# Side-chain changes in a minibinder for a three-helix bundle dimerization domain

The target is a three-helix bundle dimerization domain-containing protein from the Terrabacteria group; the sequence used here may be just one domain of it.

Target sequence: MTAESTASNHVLMPSSDEIRRLEELPDRLAQRFPAISTWTITTIVHEVHHGFDGRPVREFVPLLVERVAARQLVSAVR

Starting binder, 74 residues: SEYERAVRESNAEAREVARQVARAVRRHARAIRAGGGEERRDRELEEYGRYLIRRLRALNRADLREYRRELAAQ

Folding the sequences together gives this model.
């Protein structure tokens, strides 16, 4: 596979490493927020990640997604 | 004490990540220029990098404010 196919996409696609790191987030967040179901956490992670679609500098997307999702989860806990 | 420790650790982490973002933006910008890329594209990348850093710092501040509120409501 050439770099052209990944760089020339109309919307930049997440790498396999990015996807793998994102798949780890729901379980990691569930450990921090045991009162919130993993299904809810997964939904929030997916929504937040979607907000980075097409953006460059993908190396930090999983970190930012985790921080944004955690903030929403904090707001949901009472 | 616990809050102050959390603040120091969170701020240190945010500073480190911000430095990593700045370095990554410069690497991407150099790659664009080396490939004959447009100066406009390079400027847009740098602006996006600054936006990411501002967002990271704002998230950090919001997280710490929320933590303080949670401690006060215990």
């Amino acid at each position: 596979m050439t770099a052209e196919s990944t760089a020339s996409n109309h919307v930049l696609m997440p790498s396999s490493d990015e996807i793998r790191r994102l798949e780890e987030l729901p379980d990691r967040l569930a450990q921090r927020f045991p009162a919130i179901s993993t299904w809810t956490i997964t939904t929030i992670v997916h929504e937040v990640h979607h907000g980075f679609d097409g953006r460059p500098v993908r190396e930090f997307v999983p970190l930012l997604v985790e921080r944004v999702a955690a903030r929403q989860l904090v707001s949901a806990v009472r | 004490s616990e809050y102050e420790r959390a603040v120091r650790e969170s701020n240190a982490e945010a500073r480190e990540v911000a430095r990593q973002v700045a370095r990554a933006v410069r690497r991407h910008a150099r790659a664009i220029r080396a490939g004959g890329g447009e100066e406009r594209r390079d400027r847009e990348l740098e602006e996006y990098g600054r936006y990411l850093i501002r967002r990271l710092r704002a998230l950090n501040r919001a997280d710490l404010r929320e933590y303080r509120r949670e401690l006060a409501a215990q």

The site on the target combines a loop (R55, P56, V57, E59) with a hydrophobic helical surface (F52, F60, L63, L64, V68), followed by a basic stretch where R67, R71 and R78 accompany V74. The binder faces it with two helices.

Every statement about binding here rests on a prediction of the interface, so structures and outcomes are computed, not measured. Each design is compared with its parent, the best design up to that point.

## D42V

Binder D42, in helix 2, has no stable contact with the target. With valine, the modelled interface improves greatly, and this design becomes the parent. V42 makes no stable contact either, so contacts do not explain the gain; an effect on the binder's own fold is possible.

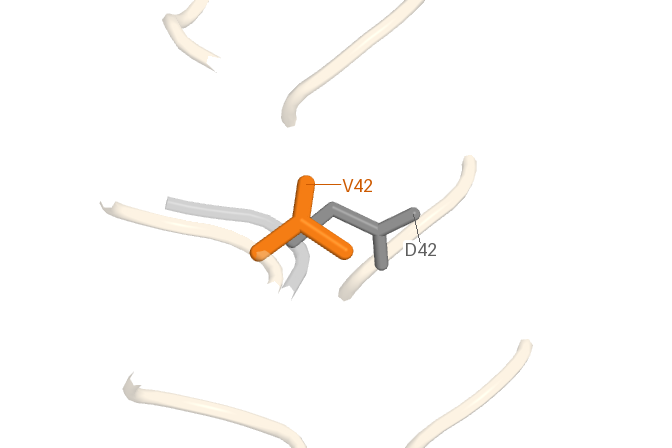
D42V, with the old side chain gray and the new one orange; target residues, blue in close-ups, are too distant to appear here. Dashes in these pictures mark polar contacts in a single prediction; only those that persist from model to model count as bonds in the text.

## L52M

Binder L52, in helix 2, rests against target V57. Methionine is predicted to destabilize the complex severely, and the parent stays. The variant cannot be placed reliably on the target. Perhaps this spot suits leucine's branched shape better than a longer, flexible chain.

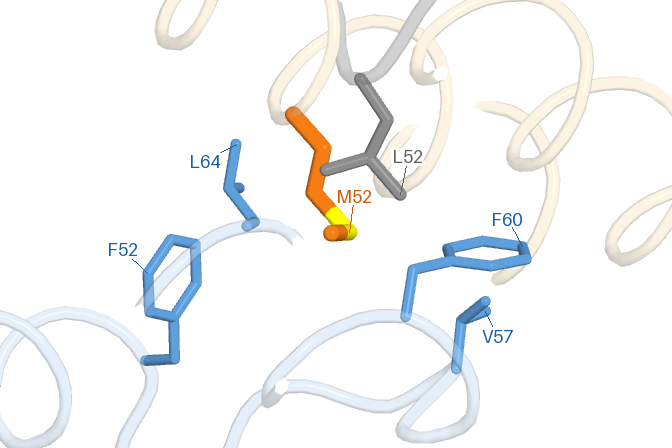
L52M with target F52, V57, F60 and L64.

## V21F+H28N

In binder helix 1, V21 lies against target F60, while H28 touches target V57 and hydrogen-bonds to E59. Together the changes are expected to reduce affinity sharply, and neither is kept. No dependable binding arrangement emerges. Crowding by phenylalanine and loss of the hydrogen bond are both plausible, but this design cannot separate them.

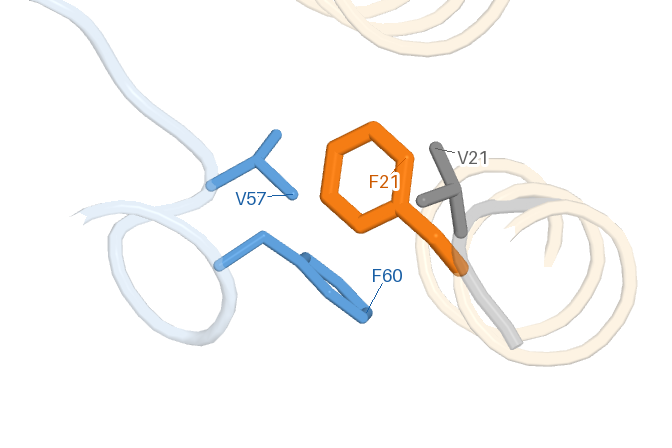
V21F, with the variant laid onto the parent's pose, beside target V57 and F60.

## Y48S

The ring of binder Y48, in helix 2, covers target loop residues R55 and P56. The modelled interface deteriorates markedly with serine, so tyrosine stays. S48 reaches only P56. Binder Y51 now meets target R55, and binder L52 meets target F52 and L64, but these contacts apparently cannot replace a broad ring against the loop.

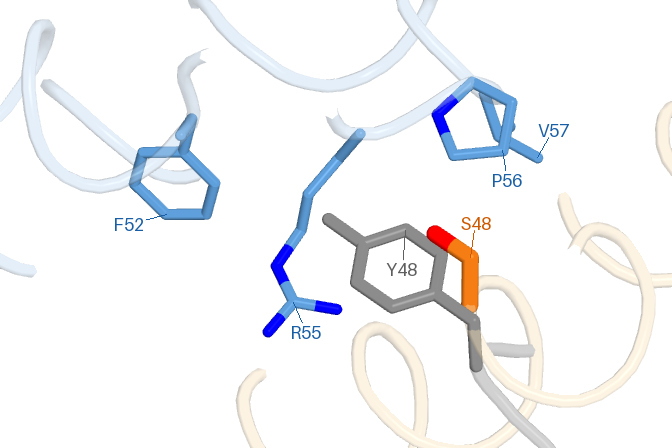
Y48S with target F52, R55, P56 and V57.

## Y48E+E66K

Binder Y48 contacts target R55 and P56; farther along helix 2, E66 touches target V74 and forms a salt bridge with R78. A large loss of affinity is expected, and the pair is dropped. The binder's placement becomes uncertain. Removing the ring could hurt, as Y48S suggests, and lysine could repel R78, but their shares are unknown.

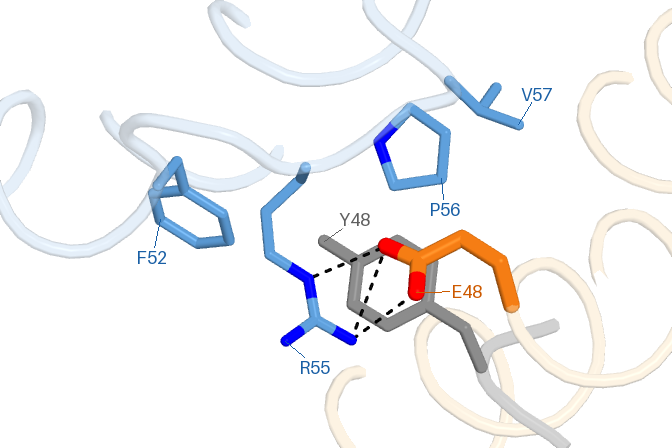
Y48E beside target F52, R55, P56 and V57.

## H28N

Binder H28, which touches target V57 and hydrogen-bonds to E59, now changes alone. Asparagine is predicted to destabilize the complex, and histidine is retained. N28 has no lasting target contact, probably because it is too short. The loss is smaller than with V21F+H28N, implying that phenylalanine adds harm of its own in that pair.

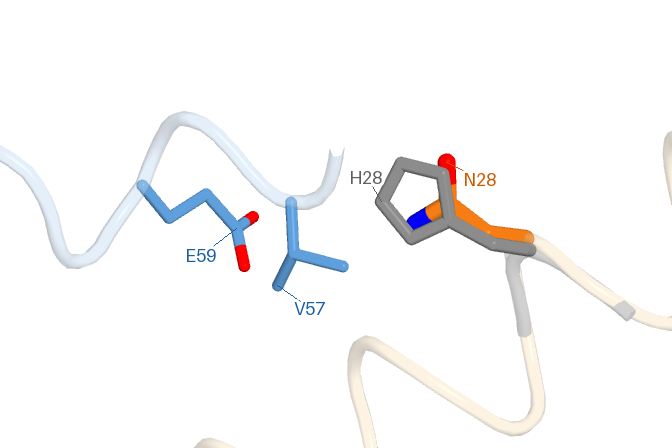
H28N with target V57 and E59.

## V25L

Binder V25, in helix 1, only grazes target V57. With leucine the modelled interface deteriorates badly, leaving the parent in place. There is no trustworthy pose to inspect. The larger side chain may crowd the target loop or disturb the packing of the binder's helices.

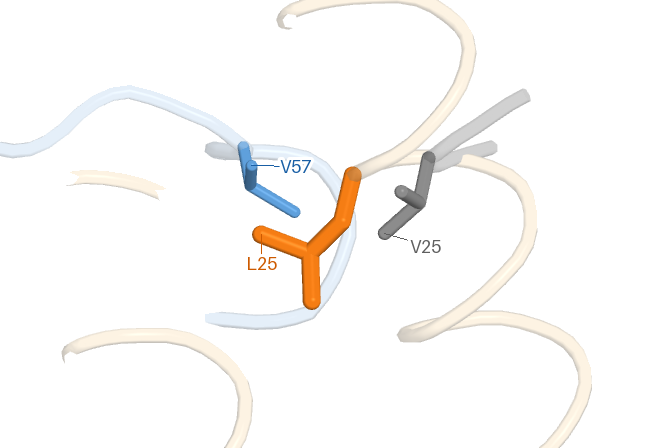
V25L next to target V57.

## Y67H

Binder Y67, late in helix 2, makes no persistent target contact. Expected affinity is essentially unchanged, and the change is not carried forward. H67 also stays clear of the target, which probably explains the tolerance.

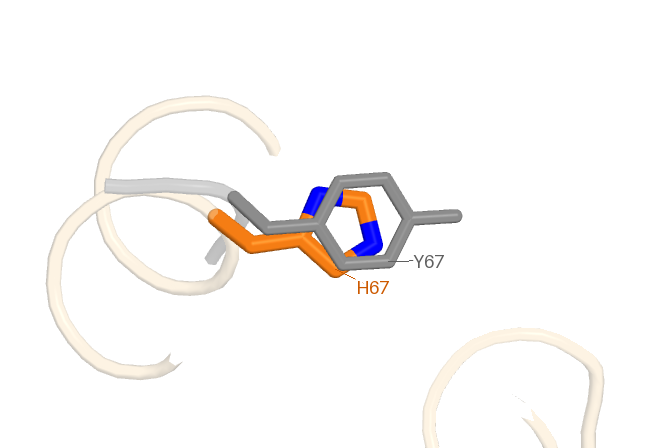
Y67H, with no target residue near enough to draw.

## L52K

Lysine replaces the binder leucine that lies against target V57. The complex is predicted to be strongly destabilized, so L52 remains. No reliable placement is found. Burying a charge near hydrophobic residues would be costly, although the result with neutral methionine suggests that shape matters too.

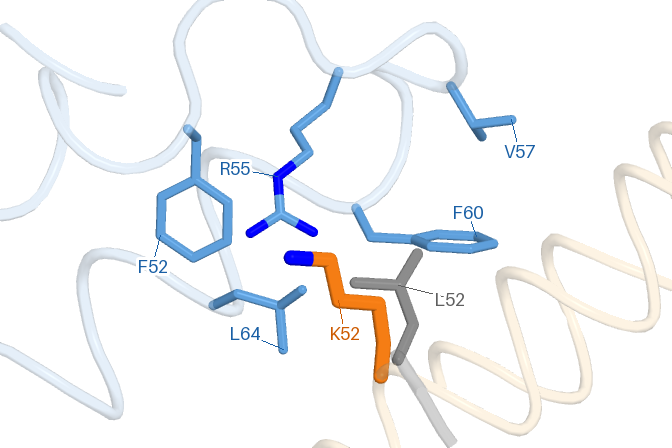
L52K among target F52, R55, V57, F60 and L64.

## D63L

Binder D63, in helix 2, forms a salt bridge with target R67 in the starting design but only brushes R67 and R71 in the parent. Leucine is expected to reduce affinity substantially and is not adopted. L63 makes just a glancing contact with target V74. The aspartate may offer useful attraction to the arginines even without close contact.

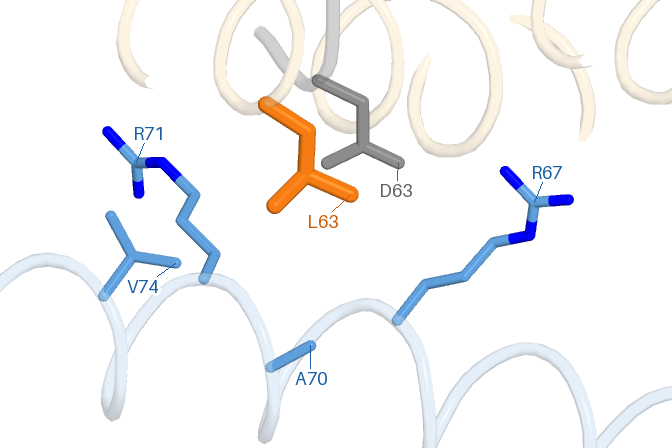
D63L with target R67, A70, R71 and V74.

## A62E

Binder A62, in helix 2, sits against target R71. The modelled interface holds about level with glutamate, and the parent keeps alanine. E62 still touches R71 but forms no salt bridge, which may be why the opposite charge brings no clear benefit.

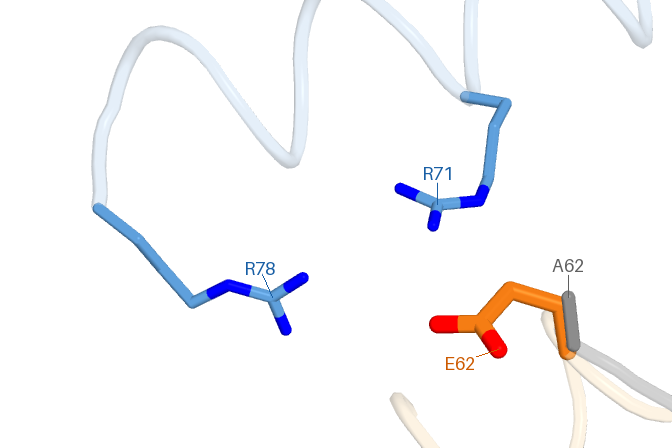
A62E near target R71 and R78.

## V21M

Binder V21 contacts target F60 from helix 1. Methionine is predicted to stabilize the complex, making D42V+V21M the parent. M21 keeps F60 and also reaches target L64, while binder L56 loses its contact with L64. A flexible chain can probably extend across this hydrophobic patch in a way that a rigid phenylalanine cannot.

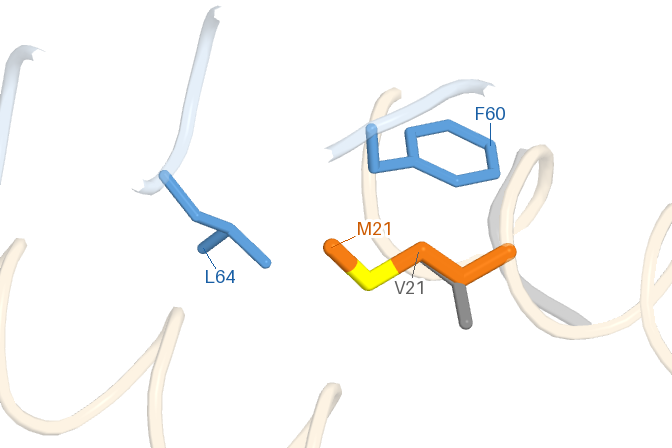
V21M with target F60 and L64.

## R55V+L59E

In binder helix 2, R55 lightly touches target F52 and V68, and L59 lies against target R67, V68 and R71. The modelled interface deteriorates, and both changes are set aside. V55 only skims target L64 and V68. Binder E59 keeps leucine's partners and adds a salt bridge to R71. Placing a charge beside V68 may cost more than that bridge returns, or valine may be too short; neither change is tested alone.

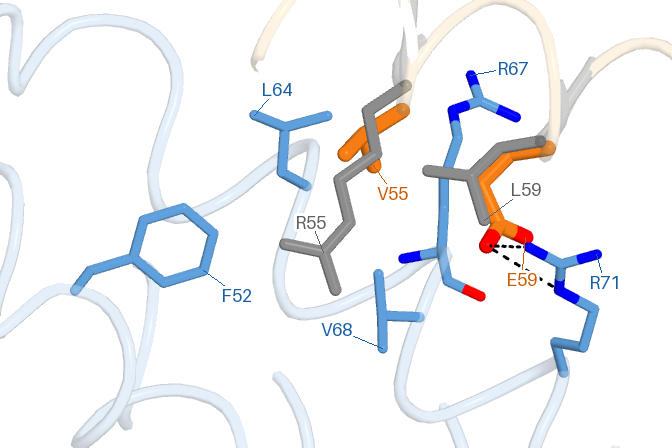
R55V+L59E with target F52, L64, R67, V68 and R71.

## V17I

Binder V17, in helix 1, meets target F60 and L63 in the parent. Isoleucine leaves predicted stability much the same, so valine stays. I17 touches the same residues, and its extra carbon seems to add little useful packing.

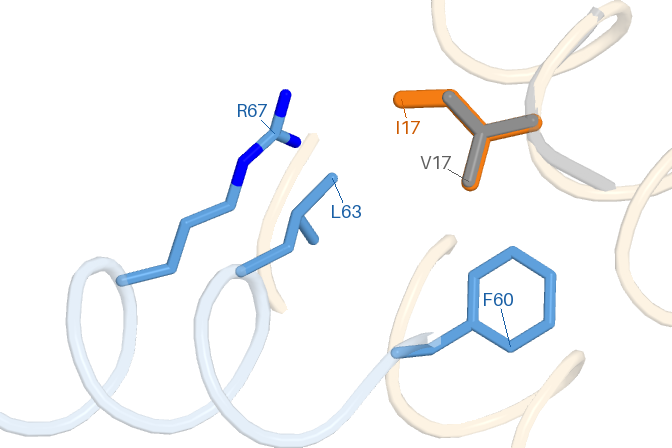
V17I beside target F60, L63 and R67.

## G35R

Binder G35, at the end of helix 1, has no regular partner on the target. No real shift in affinity is expected, and glycine is retained. R35 finds no partner either, consistent with a position outside the interface.

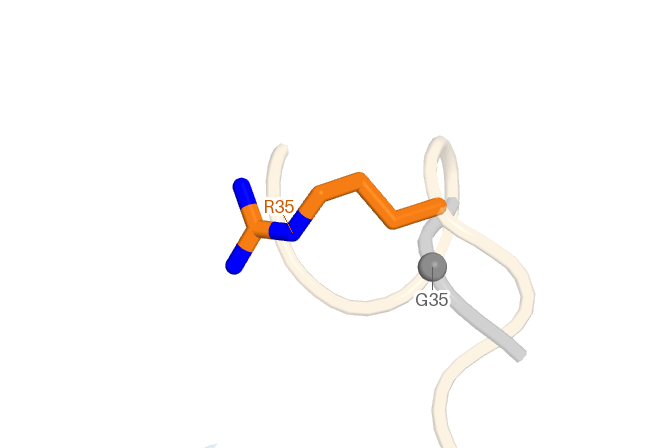
G35R, with no target residue within drawing range.

## Y48W+R55L

Binder Y48 rests on target R55 and P56, while the binder's own R55 has only marginal contact with target F52 and V68. The pair is expected to enhance affinity, and both changes are kept. W48 spreads over target F52, R55, P56 and V57 and hydrogen-bonds to the P56 backbone. Binder L55 settles against target L64 and V68, while binder V17 loses target L63. The larger ring and the added hydrophobic packing could each help, but neither can be credited separately.

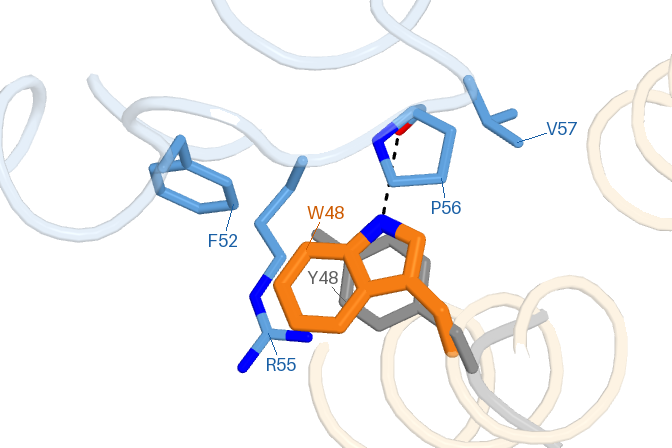
Y48W with target F52, R55, P56 and V57.

## D42V+V21M+Y48W+R55L

The best design overall carries these four changes. Its modelled interface is greatly improved over the start and is predicted with confidence.

Its sequence: SEYERAVRESNAEAREVARQMARAVRRHARAIRAGGGEERRVRELEEWGRYLIRLLRALNRADLREYRRELAAQ

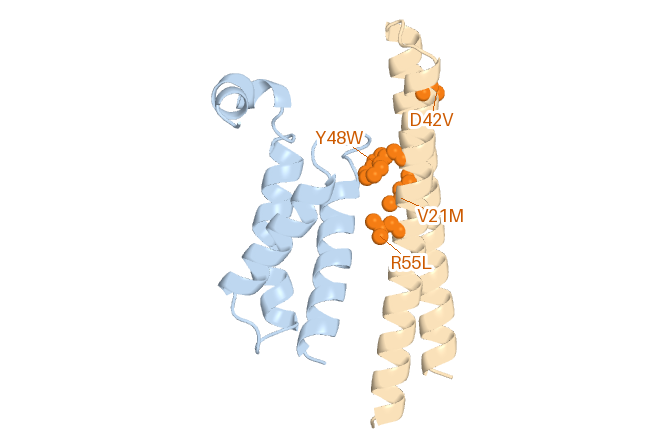
The whole complex, with the target pale blue, the binder pale orange and side chains that differ from the start shown as orange spheres.

## What this target wants from a binder

At the target loop, the predictions favor a large aromatic residue at binder position 48, with tryptophan in the best design. They also favor leucine at 52 and compact valine at 25 against target V57, and histidine at 28 to reach target E59.

On the hydrophobic helical surface, they favor flexible methionine at binder position 21, spanning target F60 and L64. Binder leucines at 55 and 59 cover the area around target V68, though the evidence for both comes from paired changes.

Along the basic stretch, the predictions favor keeping binder D63, which pairs with target R67 in the best design. Binder E66 pairs with target R78, but its contribution is not isolated. Away from the interface, valine is strongly preferred to aspartate at binder position 42, while the changes tried at 17, 35, 62 and 67 matter little.

The predictions argue against removing the ring at binder position 48, putting methionine or lysine at 52, enlarging 25 to leucine, shortening 28 to asparagine or trading the acid at 63 for leucine. Phenylalanine at 21 is probably also best avoided.